The surface this minibinder covers is a patch of beta strands and loops, where aromatic side chains lie among lysines and acidic residues. It belongs to a rhodanese domain-containing protein from Methylococcales. Every structure and binding outcome here comes from a prediction model, and none has been measured.

Target sequence: MGLFGNYFGAREGFVKTLYKSGEKKYEGHIKAGKQYGLWTGFYKSGQKKNEVHFENGKKIGLNTIWFENGQKSGEEIYKDDELDGSYTEWFEDGRVKCKAVFKEGVLVEKDGEFVG

Starting binder, 88 residues: QKKKIMSKEELEKLEKEIIELDQELDDLDDDGRMISSSAAKDPKKAAAAIARAAAGGPEAVEKVVLKLLIASLQNELFEQLDLYYAAQ

A model of the two together, with the target as the first chain:
């Protein structure tokens, strides 16, 4: 019965997924069958790609995304699995590309155009 | 409860499908942005994510659509795992 590699076979503990080529791709903890705590994604190079915080399977707090060169590409704030707070995107050179504010998943303020 | 509960075999197939789609996303040189569970459940939010991606062209749309599918299947897997283990 523990035939699943990532989520199903471990109701508690550490989970890690891999790229086809074998490098670590995404890792974090499961508690009571749900994602819990910090989950970290990686580029094949081993450089950090994202960090996402979960509680009871839902995104909370700060979500950070990086370009492979180590510069931040995005920051997003979550509450109860919804965007709720500051939202920032950057260009690869570190210049701010877009700033916004979300409330309960809805865009409510934007300093410039969001380019997706 | 009377709700349909996936068998272990069905859950294994769902997890395998998620893994395969995630590997397909690797081939698209993904930018690391993640779709929330709630956004995958809400058609208006899903449509908005696709619309924002359209500015980046067809490949950007393909990535977002794939991410939405993966998030939707993950939502289903977690829900079904809860039902499966509650029935043990």
């Amino acid at each position: 019965m523990g035939l699943f590699g990532n989520y199903f076979g471990a109701r508690e503990g550490f989970v890690k997924t891999l790229y086809k080529s074998g490098e670590k791709k995404y890792e974090g903890h499961i508690k009571a069958g749900k994602q819990y705590g910090l989950w970290t994604g990686f580029y094949k190079s081993g450089q950090k790609k994202n960090e996402v915080h979960f509680e009871n399977g839902k995104k909370i707090g700060l979500n950070t995304i990086w370009f492979e060169n180590g510069q931040k590409s995005g920051e997003e704030i979550y509450k109860d699995d919804e965007l709720d707070g500051s939202y920032t995107e950057w260009f690869e050179d570190g210049r701010v590309k877009c700033k916004a504010v979300f409330k309960e998943g809805v865009l409510v303020e934007k300093d410039g155009e969001f380019v997706g | 409860q009377k709700k349909k509960i996936m068998s272990k075999e069905e859950l294994e197939k769902l997890e395998k499908e998620i893994i395969e789609l995630d590997q397909e996303l690797d081939d698209l040189d993904d930018d690391g942005r993640m779709i929330s569970s709630s956004a995958a459940k809400d058609p208006k939010k899903a449509a908005a994510a696709i619309a924002r991606a359209a500015a980046g062209g067809p490949e950007a749309v393909e990535k977002v659509v794939l991410k939405l599918l993966i998030a939707s299947l993950q939502n289903e897997l977690f829900e079904q795992l809860d039902l499966y283990y509650a029935a043990q």

Each trial mutates the best binder so far, called the template, and is compared with it. Mutated residues are always the binder's.

What happens on changing glutamate 15 to asparagine, glutamine 23 to valine, arginine 33 to leucine and serine 36 to aspartate? In the first helix, Glu15 hydrogen-bonds to the backbone of target Asn6 and Tyr7, and Gln23 rests on target Lys20. In the following loop, Arg33 bonds to the backbone of target Ser73, and Ser36 touches target Lys59.

Prediction: The variant comes out far behind, with no reliable pose. Lost hydrogen bonds may contribute, but no single mutation can be blamed.

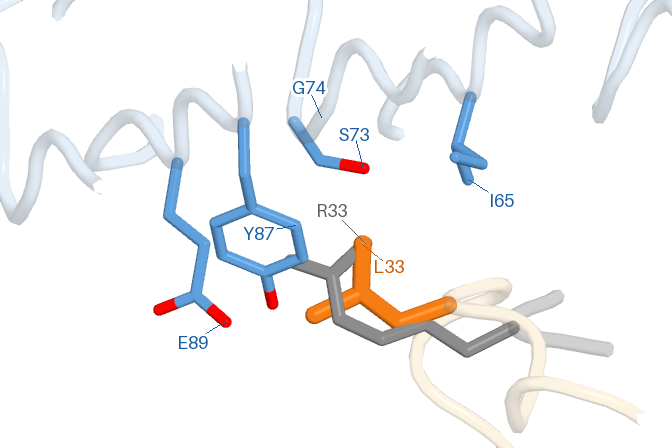
Arginine 33 to leucine near target Ile65, Ser73 and Glu89, with the old side chain gray, the new one orange and target residues blue. The close-ups each come from a single predicted structure, whose polar contacts are dashed; only those that persist from model to model count as bonds in the text.

Does serine 7 to threonine matter? This loop residue has no lasting contact with the target.

Prediction: Predicted affinity is about the same. Threonine also stays clear of the target, as might be expected of so modest a change.

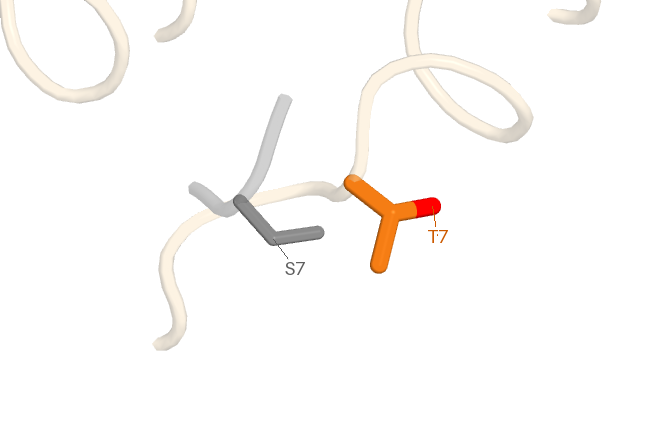
Serine 7 to threonine, with no target residue close enough to draw.

What about serine 37 to glutamate, in the second helix? The backbone of Ser37 hydrogen-bonds to target Asp81.

Prediction: The two come out level. Glu37 forms a salt bridge with target Lys34 and a backbone bond with target Gly57, but binder Ser38 loses backbone-mediated bonds to target Asp81. Gains and losses may cancel.

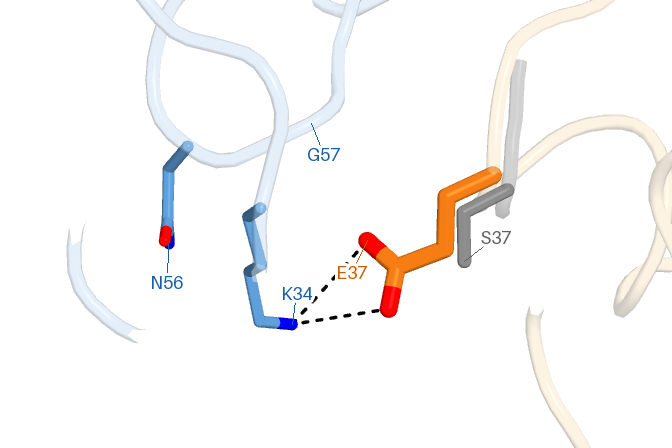
Serine 37 to glutamate beside target Lys34, Asn56 and Gly57.

How does the binder fare with aspartate 26 to tryptophan, isoleucine 35 to glutamate, leucine 77 to tryptophan and tyrosine 85 to leucine? Asp26 lies against target Tyr19 and pairs with target Lys25. Ile35 and Leu77 graze target Lys59 and Tyr7, respectively. Tyr85, in the fourth helix, sits on target Phe8 and Arg11 and bonds to the Phe8 backbone.

Prediction: Predicted affinity is far lower, and no convincing pose emerges. The bulky tryptophans could be hard to accommodate, though neither is tested alone.

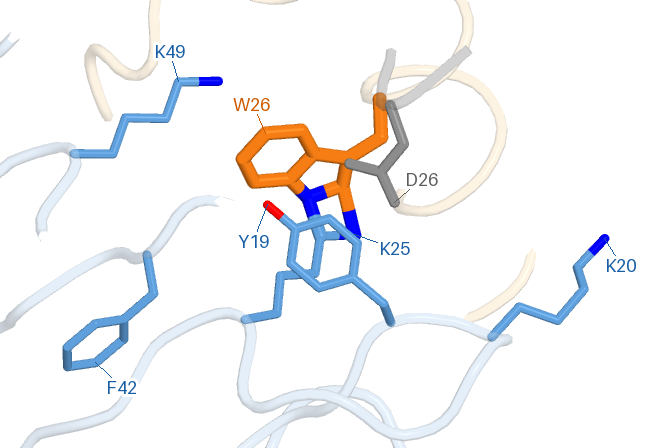
Aspartate 26 to tryptophan near target Tyr19, Lys20 and Lys25.

What if the first helix takes glutamate 12 to phenylalanine, glutamate 15 to tryptophan, glutamine 23 to tyrosine and aspartate 26 to tyrosine? Glu12 touches target Phe4, Glu15 bonds to the target backbone, and Gln23 and Asp26 meet target Tyr19, Lys20 and Lys25 between them.

Prediction: There is no real change, although the pose shifts. Phe12 and Trp15 settle on target Phe4, Trp15 also reaches target Phe8, and both new tyrosines meet target Tyr19. Aromatic packing may just offset the lost polar contacts, including the salt bridge from position 26.

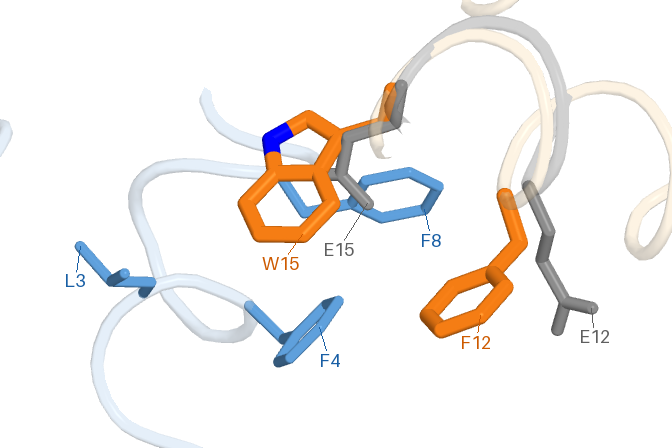
Glutamate 15 to tryptophan and glutamate 12 to phenylalanine beside target Leu3, Phe4 and Phe8.

What comes of glutamate 15 to leucine, glutamine 23 to valine, tyrosine 84 to lysine and tyrosine 85 to glutamate? Glu15 bonds to the target backbone, Gln23 touches target Lys20, and both tyrosines lie against target Phe8.

Prediction: The set is predicted to destabilize the complex greatly, leaving no dependable pose. Replacing both rings around target Phe8 with charges is a plausible cause. Valine 23 also appeared in the first trial, so it remains a suspect.

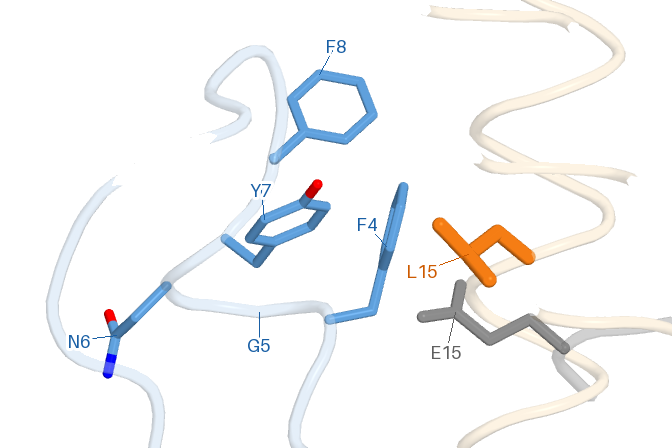
Glutamate 15 to leucine near target Asn6, Tyr7 and Phe8.

How does leucine 81 to methionine compare? Leu81, in the fourth helix, rests against target Tyr7.

Prediction: It ties with the template. Met81 touches target Phe8 and Gly9 instead, apparently trading one hydrophobic contact for another.

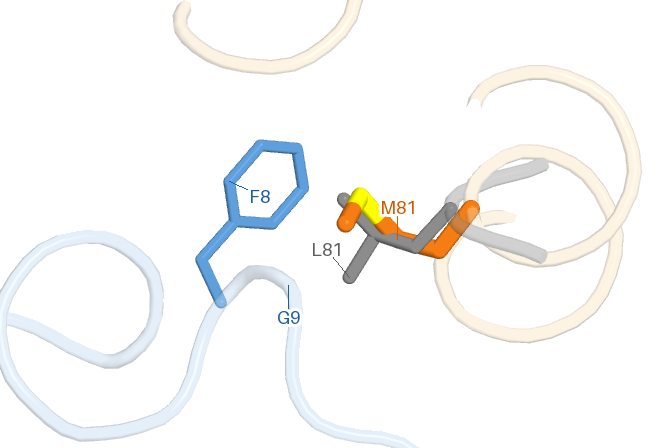
Leucine 81 to methionine beside target Phe8 and Gly9.

What does glutamate 15 to tyrosine do alone? It replaces the side chain that bonds to the backbone of target Asn6 and Tyr7.

Prediction: Predicted affinity holds steady. In a shifted pose, Tyr15 lies against target Leu3, Tyr7 and Phe8. The glutamate's hydrogen bonds seem dispensable, at least when a ring takes their place.

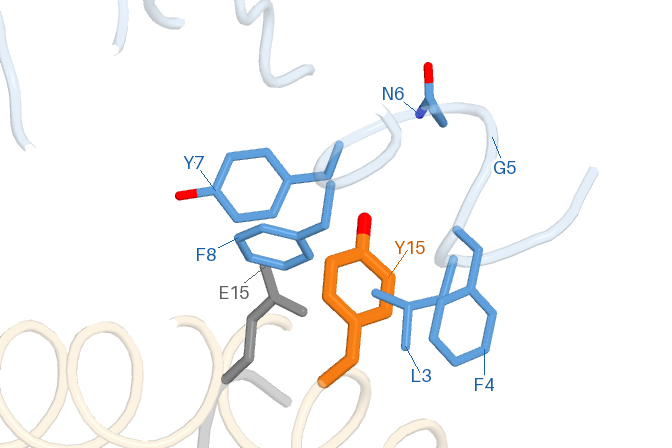
Glutamate 15 to tyrosine among target Leu3, Phe4, Tyr7 and Phe8.

And arginine 33 to histidine? This loop arginine hydrogen-bonds to the backbone of target Ser73.

Prediction: Neither design pulls ahead. The pose moves, and His33 leans on target Ile65 while bonding to target Glu76. A shorter polar side chain can apparently serve here.

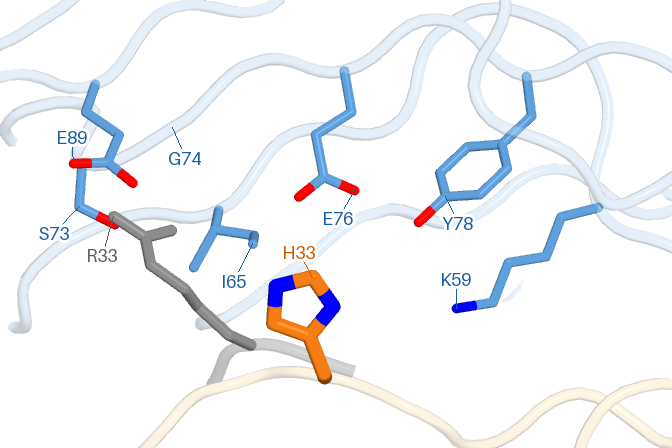
Arginine 33 to histidine near target Ile65, Ser73 and Glu76.

What follows from glutamate 12 to lysine, arginine 52 to glutamine, phenylalanine 78 to methionine and tyrosine 85 to arginine? Glu12 touches target Phe4, and Tyr85 touches target Phe8 and Arg11. Phe78 brushes target Gly33 and Gln35, while Arg52, in the third helix, has no stable partner.

Prediction: The result is roughly a draw. The pose shifts and positions 12 and 85 lose their contacts, suggesting that neither is essential.

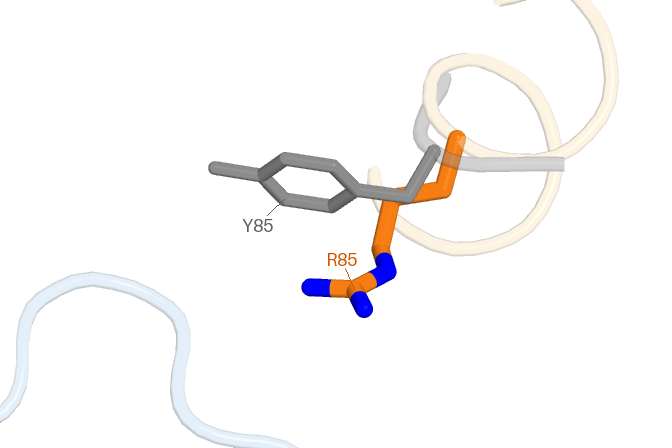
Tyrosine 85 to arginine, with no target residue near enough to show.

Does tyrosine 85 to tryptophan make a difference? Tyr85 contacts target Phe8 and Arg11 and bonds to the Phe8 backbone.

Prediction: Predicted affinity is essentially unchanged. Trp85 keeps the contact with target Arg11, a reasonable partner for an aromatic ring, but gives up Phe8 as the pose shifts.

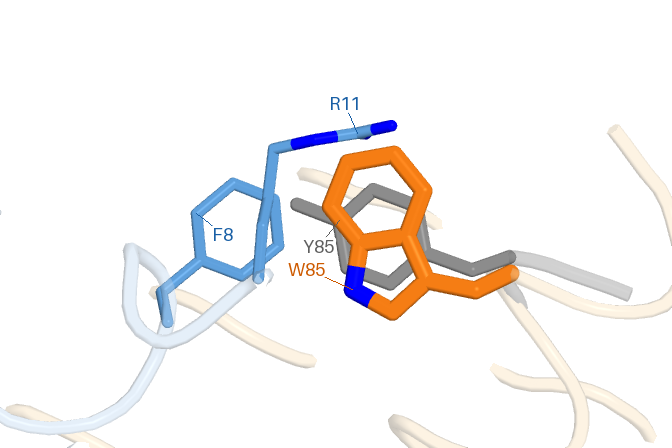
Tyrosine 85 to tryptophan beside target Phe8 and Arg11.

What about alanine 49 to leucine, in the third helix? Ala49 makes no regular contact with the target.

Prediction: Leucine comes out ahead, and this variant becomes the first replacement for the starting template. Leu49 does not engage the target either, but binder Arg33 and Met34 gain packing on target Ile65 and Phe54, respectively, while binder Asp82 loses its salt bridge to target Lys34. The larger side chain may steady the binder's fold.

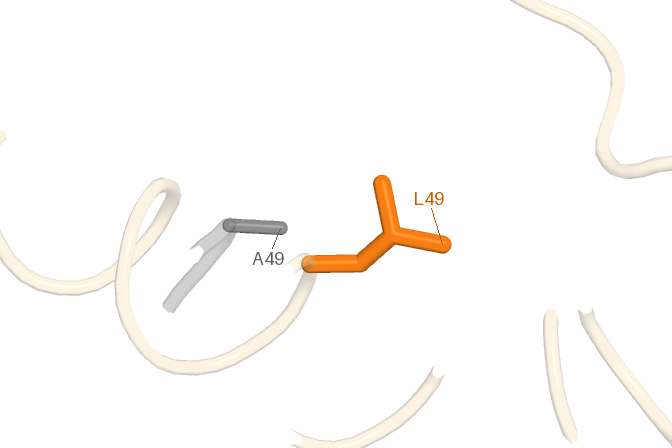
Alanine 49 to leucine, with no target residue within drawing range.

How does phenylalanine 78 to aspartate fare? In this template, Phe78 in the fourth helix lies against target Gly33.

Prediction: The designs are about even. Asp78 forms a salt bridge with target Arg11, which may make up for losing the ring.

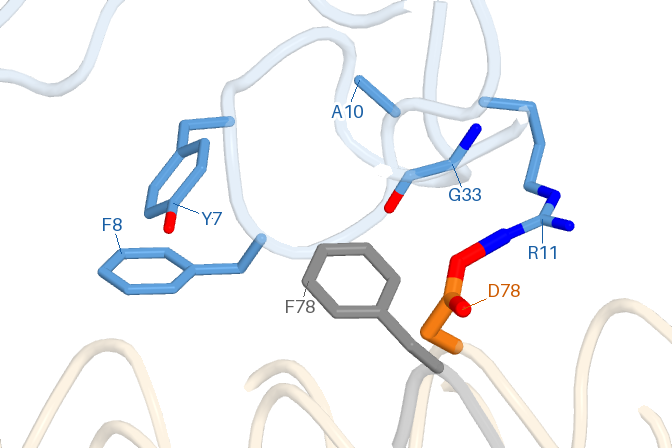
Phenylalanine 78 to aspartate near target Tyr7, Arg11 and Gly33.

What happens with glutamate 15 to alanine, aspartate 31 to methionine, lysine 45 to histidine and leucine 81 to valine? Glu15 now rests on target Phe4 and Leu81 on target Leu3. Asp31 skims target Ile65, and Lys45, in the third helix, pairs with target Glu82.

Prediction: Predicted affinity is lower. Ala15 touches target Phe8, but the other new residues hold no contacts, and binder Arg33 loses its salt bridge to target Glu89. Lost charge pairing and reduced packing could both contribute.

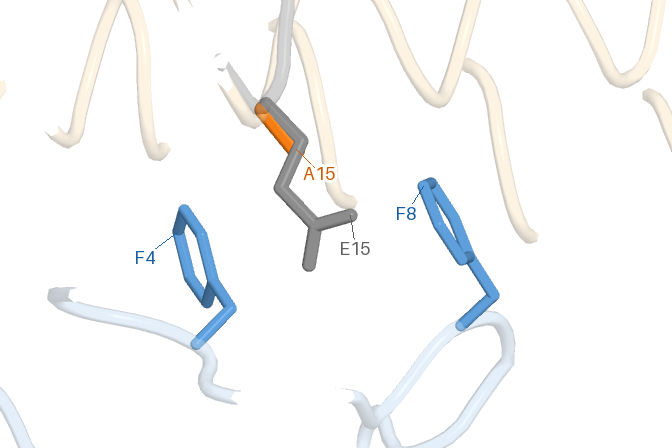
Glutamate 15 to alanine beside target Phe4 and Phe8.

Does leucine 28 to phenylalanine change anything? Leu28 sits in the loop after the first helix, without a consistent target contact.

Prediction: It is predicted to stabilize the complex greatly and joins Leu49 in the template. Phe28 also stays off the target, yet neighboring Asp27 gains a salt bridge to target Lys44, and binder Ser37 meets target Gly57. The ring may brace the loop, though the contacts alone do not explain so large a gain.

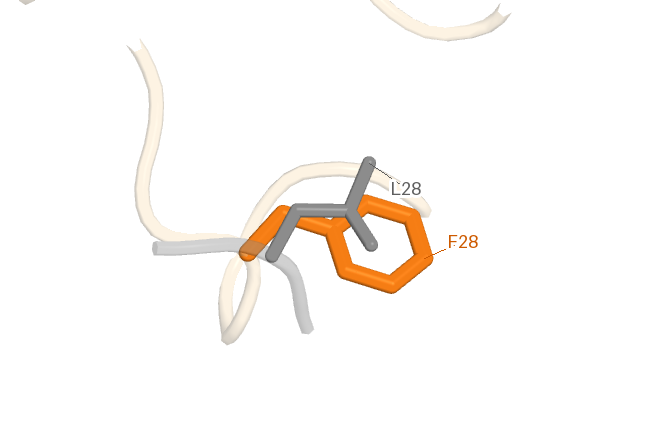
Leucine 28 to phenylalanine, with no target residue close enough to appear.

What results from arginine 52 to leucine, leucine 77 to serine, leucine 81 to valine and tyrosine 85 to serine? Arg52 now pairs with target Glu76. Leu77 has no firm contact, while Leu81 and Tyr85 only brush target Leu3.

Prediction: The variant falls far behind, without a trustworthy pose. Removing the salt bridge may matter, as may weakening the fourth helix with residues less suited to it.

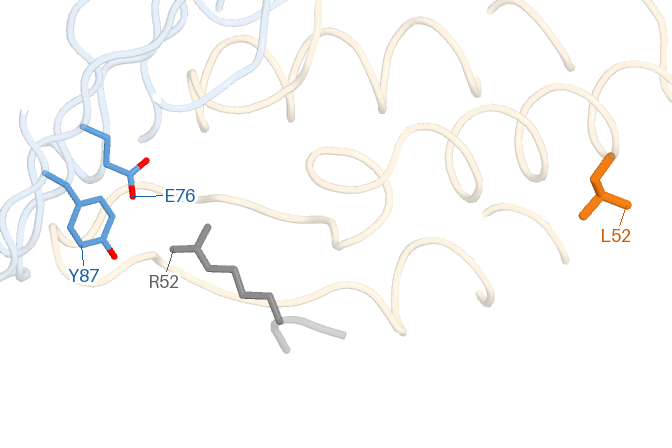
Arginine 52 to leucine near target Glu76 and Tyr87.

What about lysine 41 to glycine? Lys41, in the second helix, makes glancing contact with target Lys34.

Prediction: Predicted affinity stays much the same, and the template is kept. Gly41 makes no lasting contact, so the lysine probably contributed little.

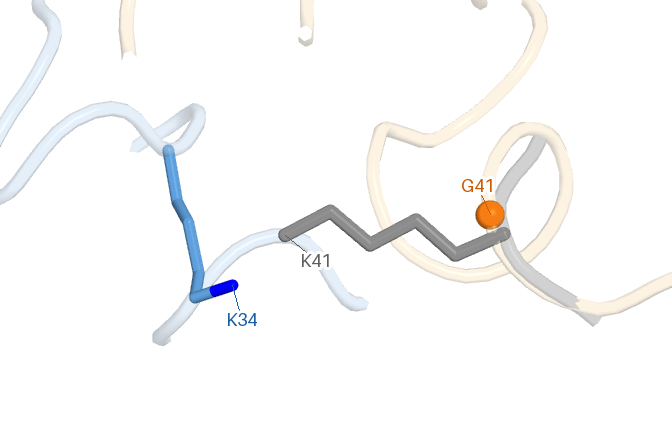
Lysine 41 to glycine near target Lys34.

And lysine 41 to glycine together with aspartate 29 to proline, valine 64 to glutamine and leucine 66 to lysine? Only Lys41 grazes the target, at Lys34. Asp29 is in the long loop, and Val64 and Leu66 are in the fourth helix.

Prediction: The combination comes out ahead and becomes the template. None of the new residues holds the target, but binder Gln23 gains a bond to the backbone of target Leu18, and binder Met34 meets target Asn50. Proline may stiffen the loop, and polar residues may suit positions 64 and 66. Glycine alone made no difference, but the credit cannot be divided further.

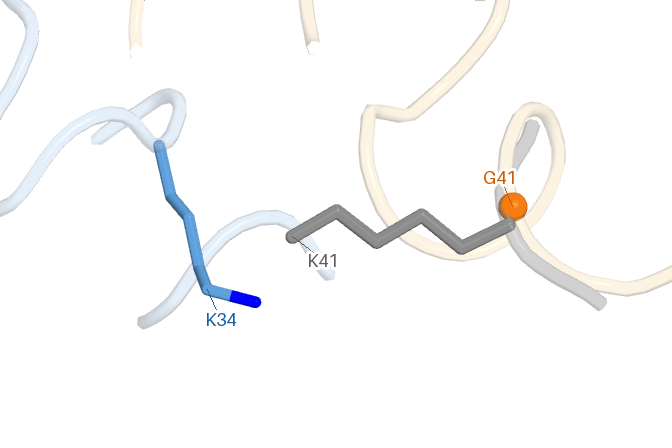
Lysine 41 to glycine, within the combined variant, near target Lys34.

That design is the best overall, with predicted affinity far higher than at the start and a confidently modelled interface. It carries Phe28, Pro29, Gly41, Leu49, Gln64 and Lys66.

Final binder: QKKKIMSKEELEKLEKEIIELDQELDDFPDDGRMISSSAAGDPKKAAALIARAAAGGPEAVEKQVKKLLIASLQNELFEQLDLYYAAQ

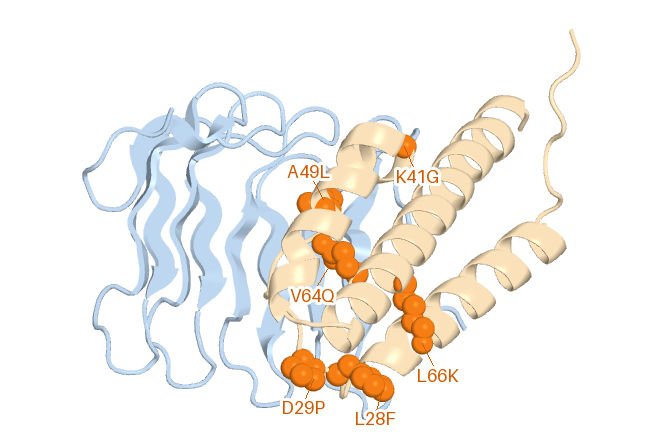
The final complex, with the target pale blue, the binder pale orange and side chains that differ from the start as orange spheres.

The predictions favor a binder whose long loop lies across the target's strands. There, binder Met34 supplies a hydrophobic side chain for target Trp39, Val52 and Phe54, while the backbone around it hydrogen-bonds to the target. Acidic binder residues meet target lysines: Asp22 and Asp26 with Lys25, Asp27 with Lys44, and Asp30 with Lys49. Basic ones meet target acids: Arg33 with Glu76 and Glu89, Arg52 with Glu76, and Lys45 with Asp81. In the fourth helix, hydrophobic Phe78 and Leu81 cover target Tyr7 and Asp82 pairs with target Arg11, although position 78 also accepts aspartate.

Extra aromatics at the interface bring no predicted gain, and the sets to avoid replace several polar contacts together or strip multiple large side chains from the fourth helix's contact face. What the predictions favor most is keeping the contact residues and changing those behind them, notably phenylalanine at 28 and leucine at 49, which probably help hold the binding surface in shape.